Client: The target is the anti-sigma factor antagonist from Zooshikella.

Target sequence: MFIEGNFPSSLCITYKFNDQDVIAFKSDLDIKTVQAAHPLIERVIEEADSNVLVDMSAVNFIDSSGITALLYLYKRLIKANRTLSLIGVKEQPLHLLHLFGVNQVLTFYDSLDTCIQALSSPVNQV

Starting minibinder: MSREEREEIREELEAAGISPEAVRIAIRIRREMAKAGSKAEIREVFLEYIDELLRVEGWDDDD

Here is the predicted structure of the unmutated complex.
């Protein structure tokens, strides 16, 4: 059953920032958080057409479920000609995503500010 | 990809509790990425193996 409405939870929330859809995880990216996020992920895919940012700055741990959720989102967005970028990936999540090679298909930004600067620059030569 | 790199990837993913099937898929992804000659080929490698990973992890509702 798909849940109507865009309710934030203690595990994840979604919002708009500079015309981008942001999915912010507030806890470890494991099966519990992924299950809570699933309806929000589907809503962002189905009800919006912008590129997506995933804020992982509060995420200290990721497992198979979390990696799979990020790749599911990537697959769905690329089918719609939309991009996925990750924000604030650090420590264990950074290491595991690199082991999977995810850094080869997704752009990682240190912070939301860095991401917005890169996207907003009229002349980006770097 | 060297045998040493492959062993390191496997060992670290297993230590993190990643499922055996997901570890196998990750190693196949990394091996095929090493053969890729372009960003587009790397993307195709990922898209090919994402479907298998989704099935293994129970996300098989949409192709």
């Amino acid at each position: 059953m798909f849940i109507e409405g865009n309710f934030p939870s203690s595990l994840c929330i979604t919002y708009k920032f500079n015309d981008q859809d942001v999915i912010a995880f507030k806890s470890d990216l494991d099966i519990k958080t992924v299950q809570a996020a699933h309806p929000l992920i589907e809503r962002v895919i189905e009800e919006a057409d912008s590129n997506v940012l995933v804020d992982m700055s509060a995420v200290n741990f990721i497992d198979s479920s979390g990696i799979t959720a990020l790749l599911y989102l990537y697959k769905r967005l690329i089918k719609a000609n939309r991009t996925l970028s990750l924000i604030g990936v650090k420590e264990q999540p950074l290491h595991l995503l690199h082991l999977f090679g995810v850094n080869q298909v997704l752009t990682f930004y240190d912070s939301l500010d860095t991401c917005i600067q890169a996207l907003s620059s009229p002349v980006n030569q770097v | 990809m060297s045998r040493e790199e492959r062993e390191e990837i496997r060992e670290e993913l297993e230590a993190a509790g990643i499922s055996p099937e997901a570890v196998r898929i990750a190693i196949r992804i990394r091996r095929e990425m090493a053969k890729a000659g372009s960003k587009a080929e790397i993307r195709e490698v990922f898209l090919e193996y994402i479907d298998e990973l989704l099935r293994v992890e129970g996300w098989d509702d949409d192709d």

Consultant: All structures and effects on binding discussed here are computer predictions, not measurements.

Client: The first round is L53P, in the binder's third helix, where Leu53 rests against target Thr68. How does it affect binding strength?

Consultant: Predicted strength falls sharply. Pro53 makes no lasting contact, and binder Glu57 and Trp59 also lose Thr68. Proline probably distorts the helix.

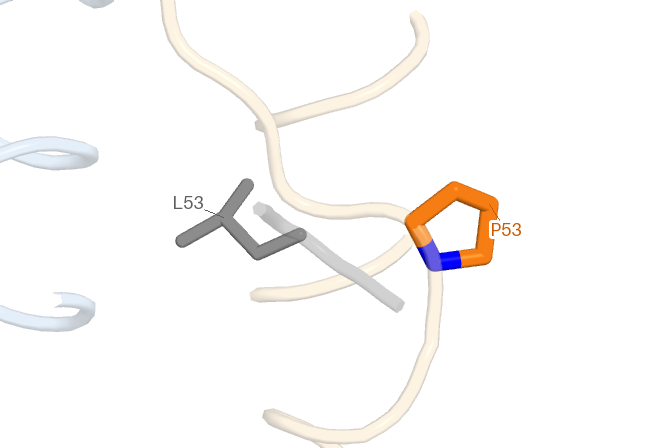
L53P, with no target residue near enough to draw; close-ups show old side chains gray, new ones orange and target residues blue. Throughout, dashed lines are the polar contacts of just the one model drawn; the text follows the consensus of the predictions, so the two can differ.

Client: From the starting design again, what does E57M do? Binder Glu57, in the same helix, touches target Thr68.

Consultant: It enhances predicted binding and is carried forward. Met57 keeps Thr68 and adds target Ile67 and Phe100. A flexible, nonpolar chain likely suits that greasy patch better than a charge.

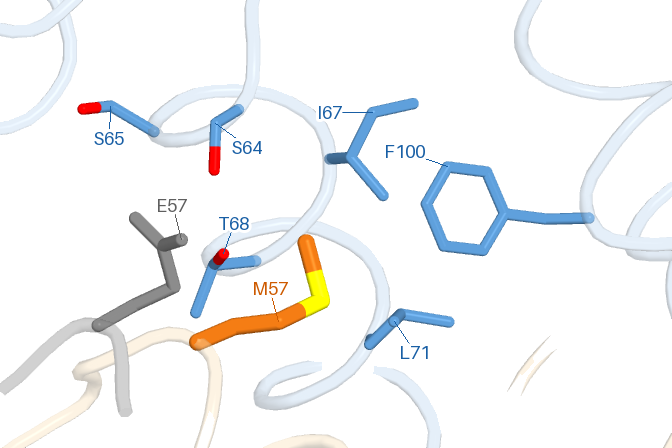
E57M with target Ile67, Thr68 and Phe100.

Client: Does E12W with M57F lose affinity? Binder Glu12, in the first helix, hydrogen-bonds to target His95 and touches Leu99; Met57 meets Ile67, Thr68 and Phe100.

Consultant: Yes, predicted affinity drops. Trp12 touches target Gln92 and His95 without the hydrogen bond, Phe57 trades Thr68 for Ser64 and Leu71, and binder Leu13 loses target Leu99 and Phe100. Either bulky ring may displace the first helix.

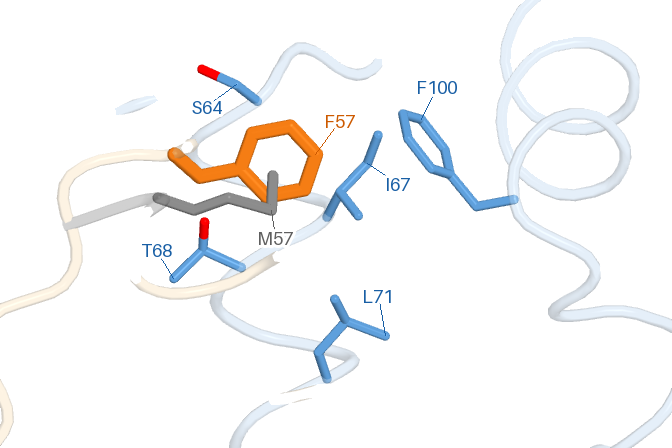
M57F with target Ser64, Ile67, Leu71 and Phe100.

Client: Would E12L with L54Q bind differently from the best design so far? Besides Glu12, this replaces third-helix Leu54, which nestles among target Thr68, Leu71, Tyr72 and Lys75.

Consultant: Yes, far more weakly in the model. Leu12 touches target Gln92, His95 and Leu96 but cannot hydrogen-bond, and Gln54 only grazes leucine's partners. A polar amide probably fills that site poorly, though either edit could contribute.

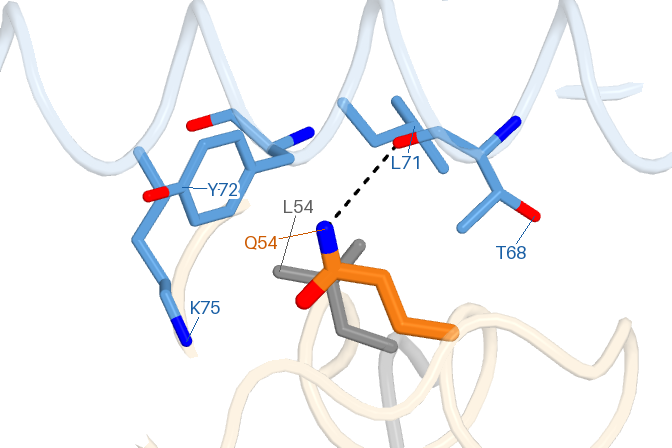
L54Q with target Thr68, Leu71, Tyr72 and Lys75.

Client: Is binding preserved, improved or reduced after I18F with M57I? Binder loop residue Ile18 touches target Ser64 and Phe100, the latter shared with Met57.

Consultant: Reduced, by prediction. Phe18 adds target Ile67, but Ile57 retains only Thr68, and binder Glu12 and Arg30 lose hydrogen bonds to target His95 and His98. Isoleucine may lack methionine's reach, although the edits are not separated.

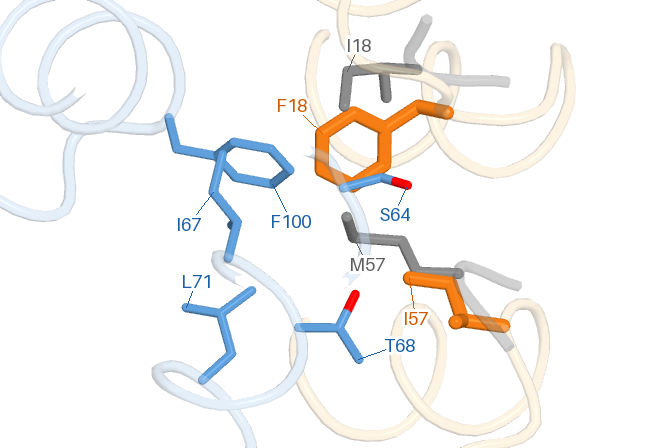
I18F and M57I with target Ser64, Ile67, Thr68 and Phe100.

Client: What is the impact of E12A with D61P? Glu12 has its bond to target His95, and Asp61, in the binder's tail, skims Tyr72.

Consultant: Computed strength is essentially unaffected, so neither is kept. Ala12 retains only target Leu99, while Pro61 meets His38 and Tyr72. The His95 bond seems dispensable, unless the proline compensates.

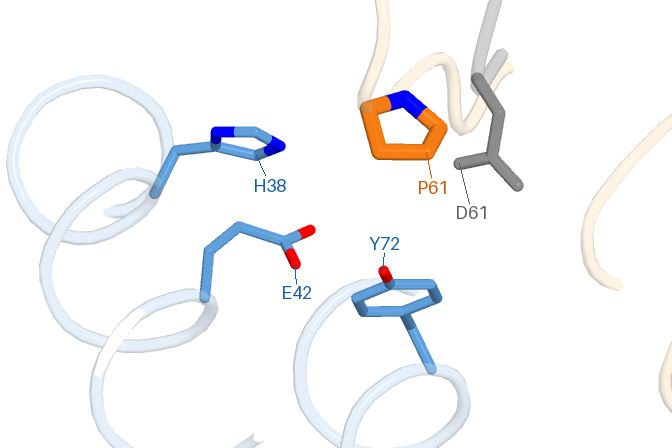
D61P with target His38, Glu42 and Tyr72.

Client: What does A16F do? Ala16, in the binder's first helix, only brushes target Leu96.

Consultant: It leaves predicted binding about unchanged and is set aside. Phe16 reaches target Gln92, His95, Leu96 and Leu99, while binder Met57 loses Ile67. The added contact may be too peripheral to help.

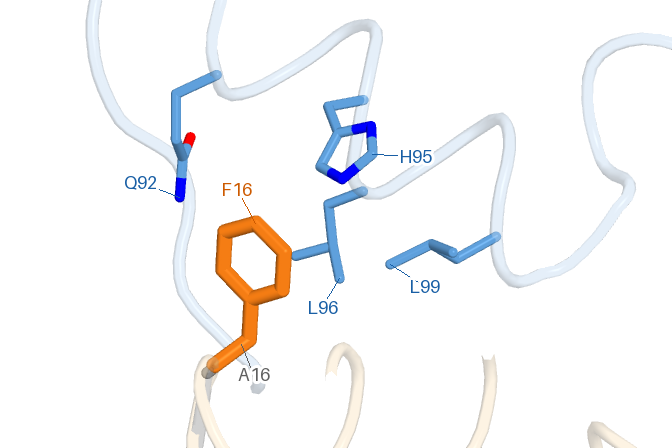
A16F with target Gln92, His95, Leu96 and Leu99.

Client: Does D51M with L54V cost affinity? Binder Asp51 forms a salt bridge with target Lys75, which Leu54 also touches, along with Thr68, Leu71 and Tyr72.

Consultant: Yes, the model predicts a loss. Met51 touches Lys75 without pairing charges, and Val54 keeps only Leu71. The missing salt bridge, the shorter side chain or both could be responsible.

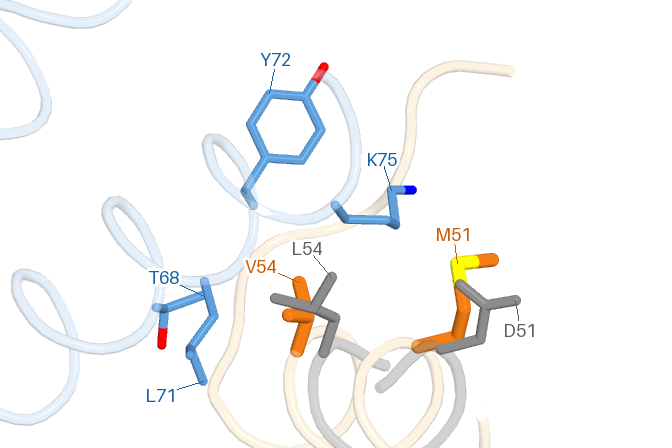
D51M and L54V with target Thr68, Leu71, Tyr72 and Lys75.

Client: Would A26E change binding? Ala26, in the binder's second helix, sits against target Phe100.

Consultant: Yes, it is expected to be much weaker. Glu26 still touches Phe100, and binder Ile9 loses target Leu99. The likely cost is burying a charge beside a hydrophobic ring.

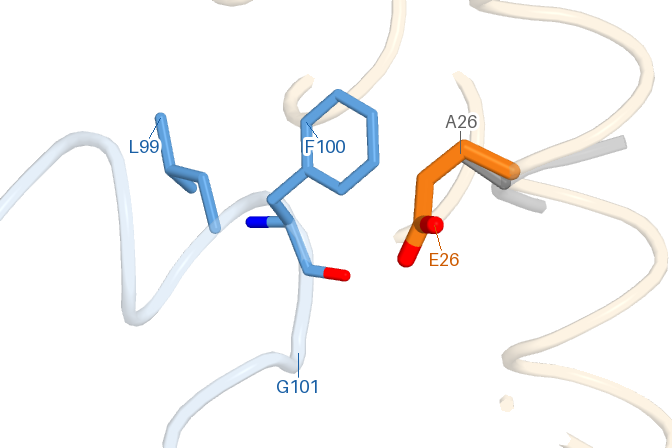
A26E with target Leu99, Phe100 and Gly101.

Client: How does binding fare after A26V with F46Y? Ala26 faces target Phe100, and Phe46, in the binder's third helix, touches Leu71, Tyr74 and Val105.

Consultant: It improves in the prediction, and both edits are carried forward. Val26 stays against Phe100. Tyr46 gives up Tyr74, keeps Leu71 and Val105, and hydrogen-bonds to Phe100's backbone. A snugger nonpolar fit, the new hydroxyl or both may explain the gain.

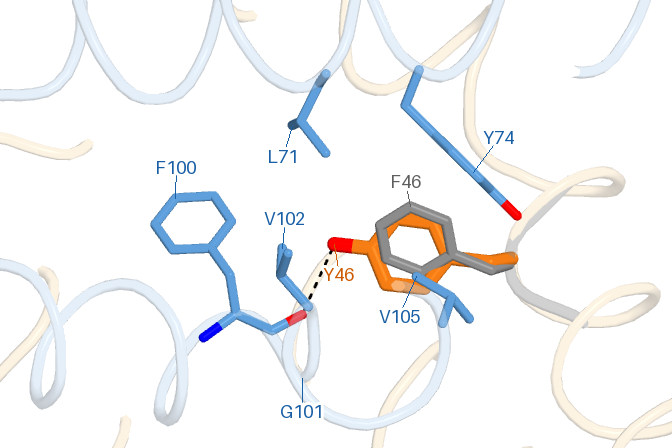
F46Y with target Leu71, Tyr74, Phe100 and Val105.

Client: What is the effect of I50L with L54Q? Binder Ile50 lies against target Leu71, Tyr74 and Lys75, a helical turn from Leu54 and its Thr68, Leu71, Tyr72 and Lys75 contacts.

Consultant: Predicted strength decreases. Leu50 loses Tyr74, and Gln54 holds only Tyr72. Every replacement of Leu54 so far has thinned its contacts, suggesting leucine fits well, though each came with another edit.

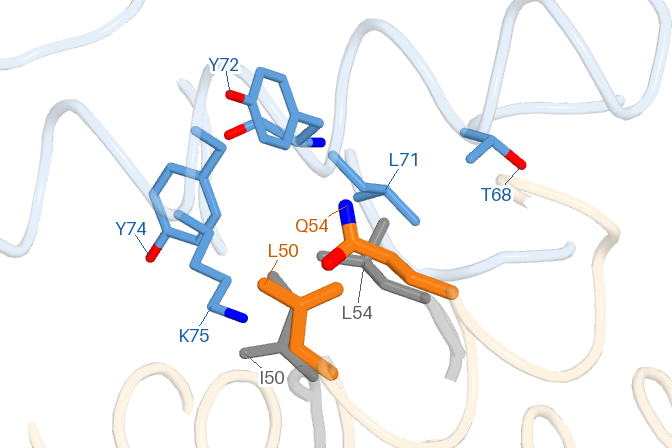
I50L and L54Q with target Leu71, Tyr72, Tyr74 and Lys75.

Client: What does M33I with I50M do? Met33, in the binder's second helix, touches target Gly101 and Gln104; Ile50 has Leu71, Tyr74 and Lys75.

Consultant: It impairs modelled binding. Ile33 hardly reaches its partners. Met50 keeps isoleucine's contacts, but binder Tyr46 loses target Leu71 and Leu54 loses Thr68. Shorter reach at 33 or disturbed packing around 50 could be the cause.

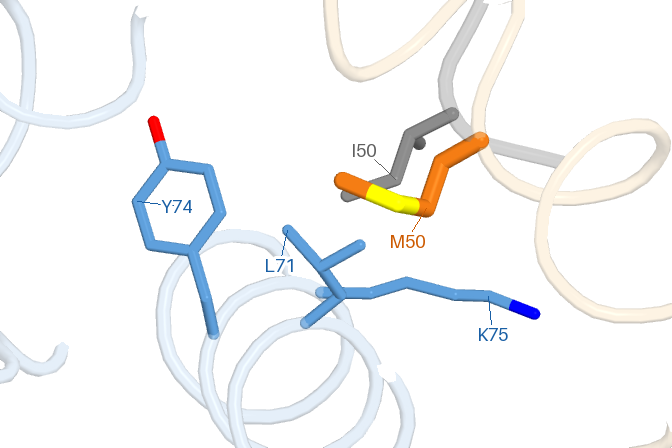
I50M with target Leu71, Tyr74 and Lys75.

Client: Does K39R lose affinity? Lys39, in the binder's third helix, has no consistent contact with the target.

Consultant: No, predicted affinity is preserved, and the edit is not kept. Arg39 makes no lasting contact either, so swapping positive charges here probably matters little.

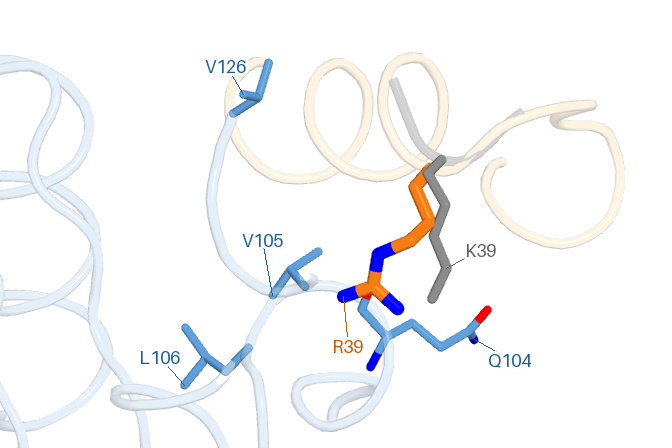
K39R with target Gln104, Val105 and Leu106.

Client: Would E12Y with Y46E bind any differently? Binder Glu12 bonds to target His95 and touches Leu99; Tyr46 touches Leu71 and Val105 and bonds to Phe100's backbone.

Consultant: Yes, far more weakly by prediction. Tyr12 keeps both neighbours without the hydrogen bond. Glu46 touches Val105 and bonds to its backbone, but loses Leu71 and Phe100. I suspect the charge replacing a ring in a nonpolar site, though Tyr12 may contribute.

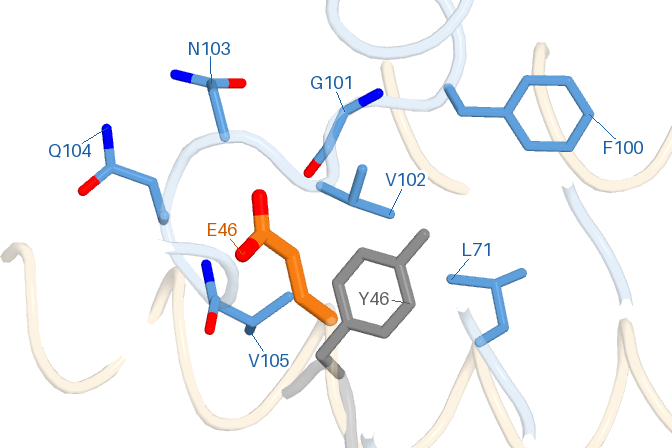
Y46E with target Leu71, Phe100 and Val105.

Client: Is binding preserved, improved or reduced following L13W with I42T? Leu13, in the binder's first helix, touches target Leu99 and Phe100; Ile42, in its third, touches Gln104.

Consultant: Greatly reduced, in the model. Trp13 leaves both partners and merely skims target Leu96, Thr42 grazes Gln104 and Val105, and binder Arg30 loses its bond to His98's backbone. Tryptophan may be too large, but threonine's part cannot be separated.

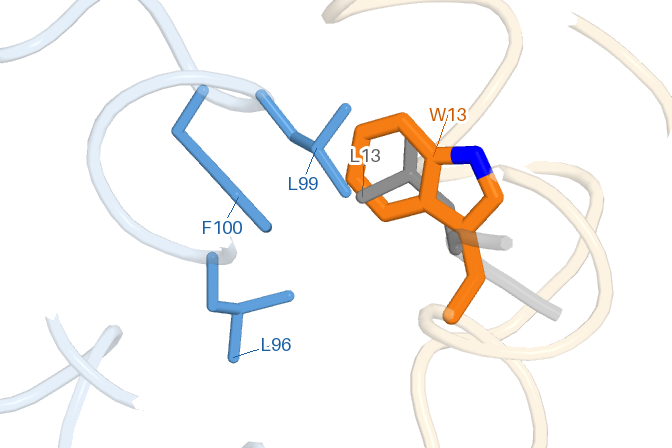
L13W with target Leu96, Leu99 and Phe100.

Client: What is the impact of R43K? Arg43, in the binder's third helix, lightly touches target Tyr74, Ile78 and Val105.

Consultant: Predicted strength is about the same, so arginine stays. Lys43 rests against Val105; either positive side chain apparently suits this edge position.

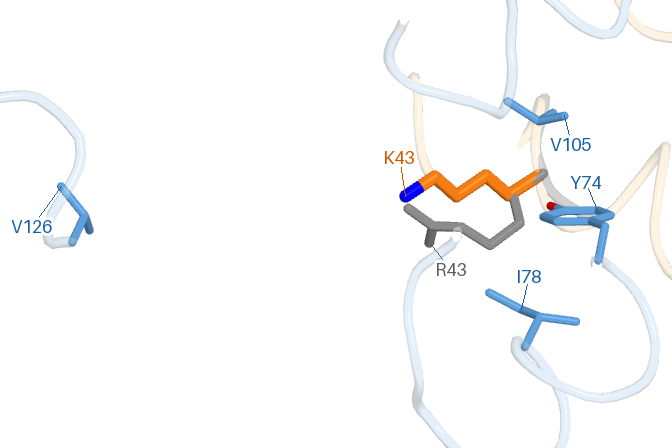
R43K with target Tyr74, Ile78 and Val105.

Client: Which design is best overall?

Consultant: The one carrying E57M, A26V and F46Y. It is predicted to bind far better than the start, with a confidently modelled interface.

Final sequence: MSREEREEIREELEAAGISPEAVRIVIRIRREMAKAGSKAEIREVYLEYIDELLRVMGWDDDD

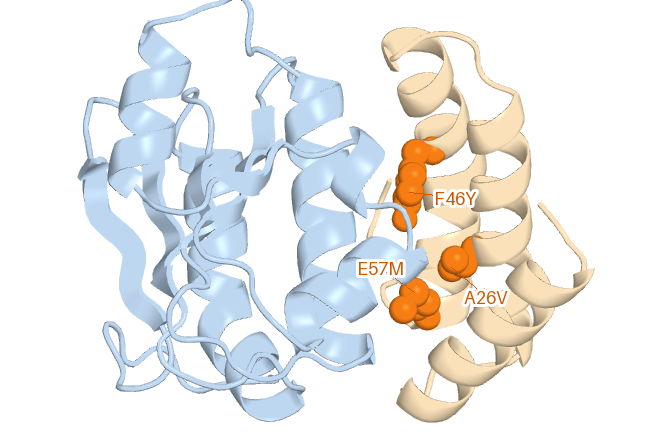
The final complex, with the target pale blue, the binder pale orange and side chains that differ from the start as orange spheres.

Client: What does this target want from a binder?

Consultant: The predictions favor nonpolar side chains of fitting size around target Phe100: binder Leu13, Ile18, Val26 and the long, flexible Met57. Along the target helix from Thr68 to Lys75, they favor Ile50, Leu53 and Leu54. Tyr46 bridges the two areas, with its ring on target Leu71 and its hydrogen bond to Phe100's backbone.

The best design also keeps binder Arg30 bonded to the backbone of target His98 and Leu99, Met33 against Gly101 and Gln104, and Asp51 paired with Lys75. Binder Trp59 touches target Val34, His38 and Tyr72, but was never varied. Binder positions 16, 39 and 43 tolerate the swaps tried, without predicted gain.

The clearest things to avoid are proline at binder position 53 and a negative charge at 26, while methionine beats glutamate at 57. On the weaker evidence of paired edits, the predictions also disfavor glutamate at 46, polar or shorter side chains at 54, and bulky rings at 13 or 57.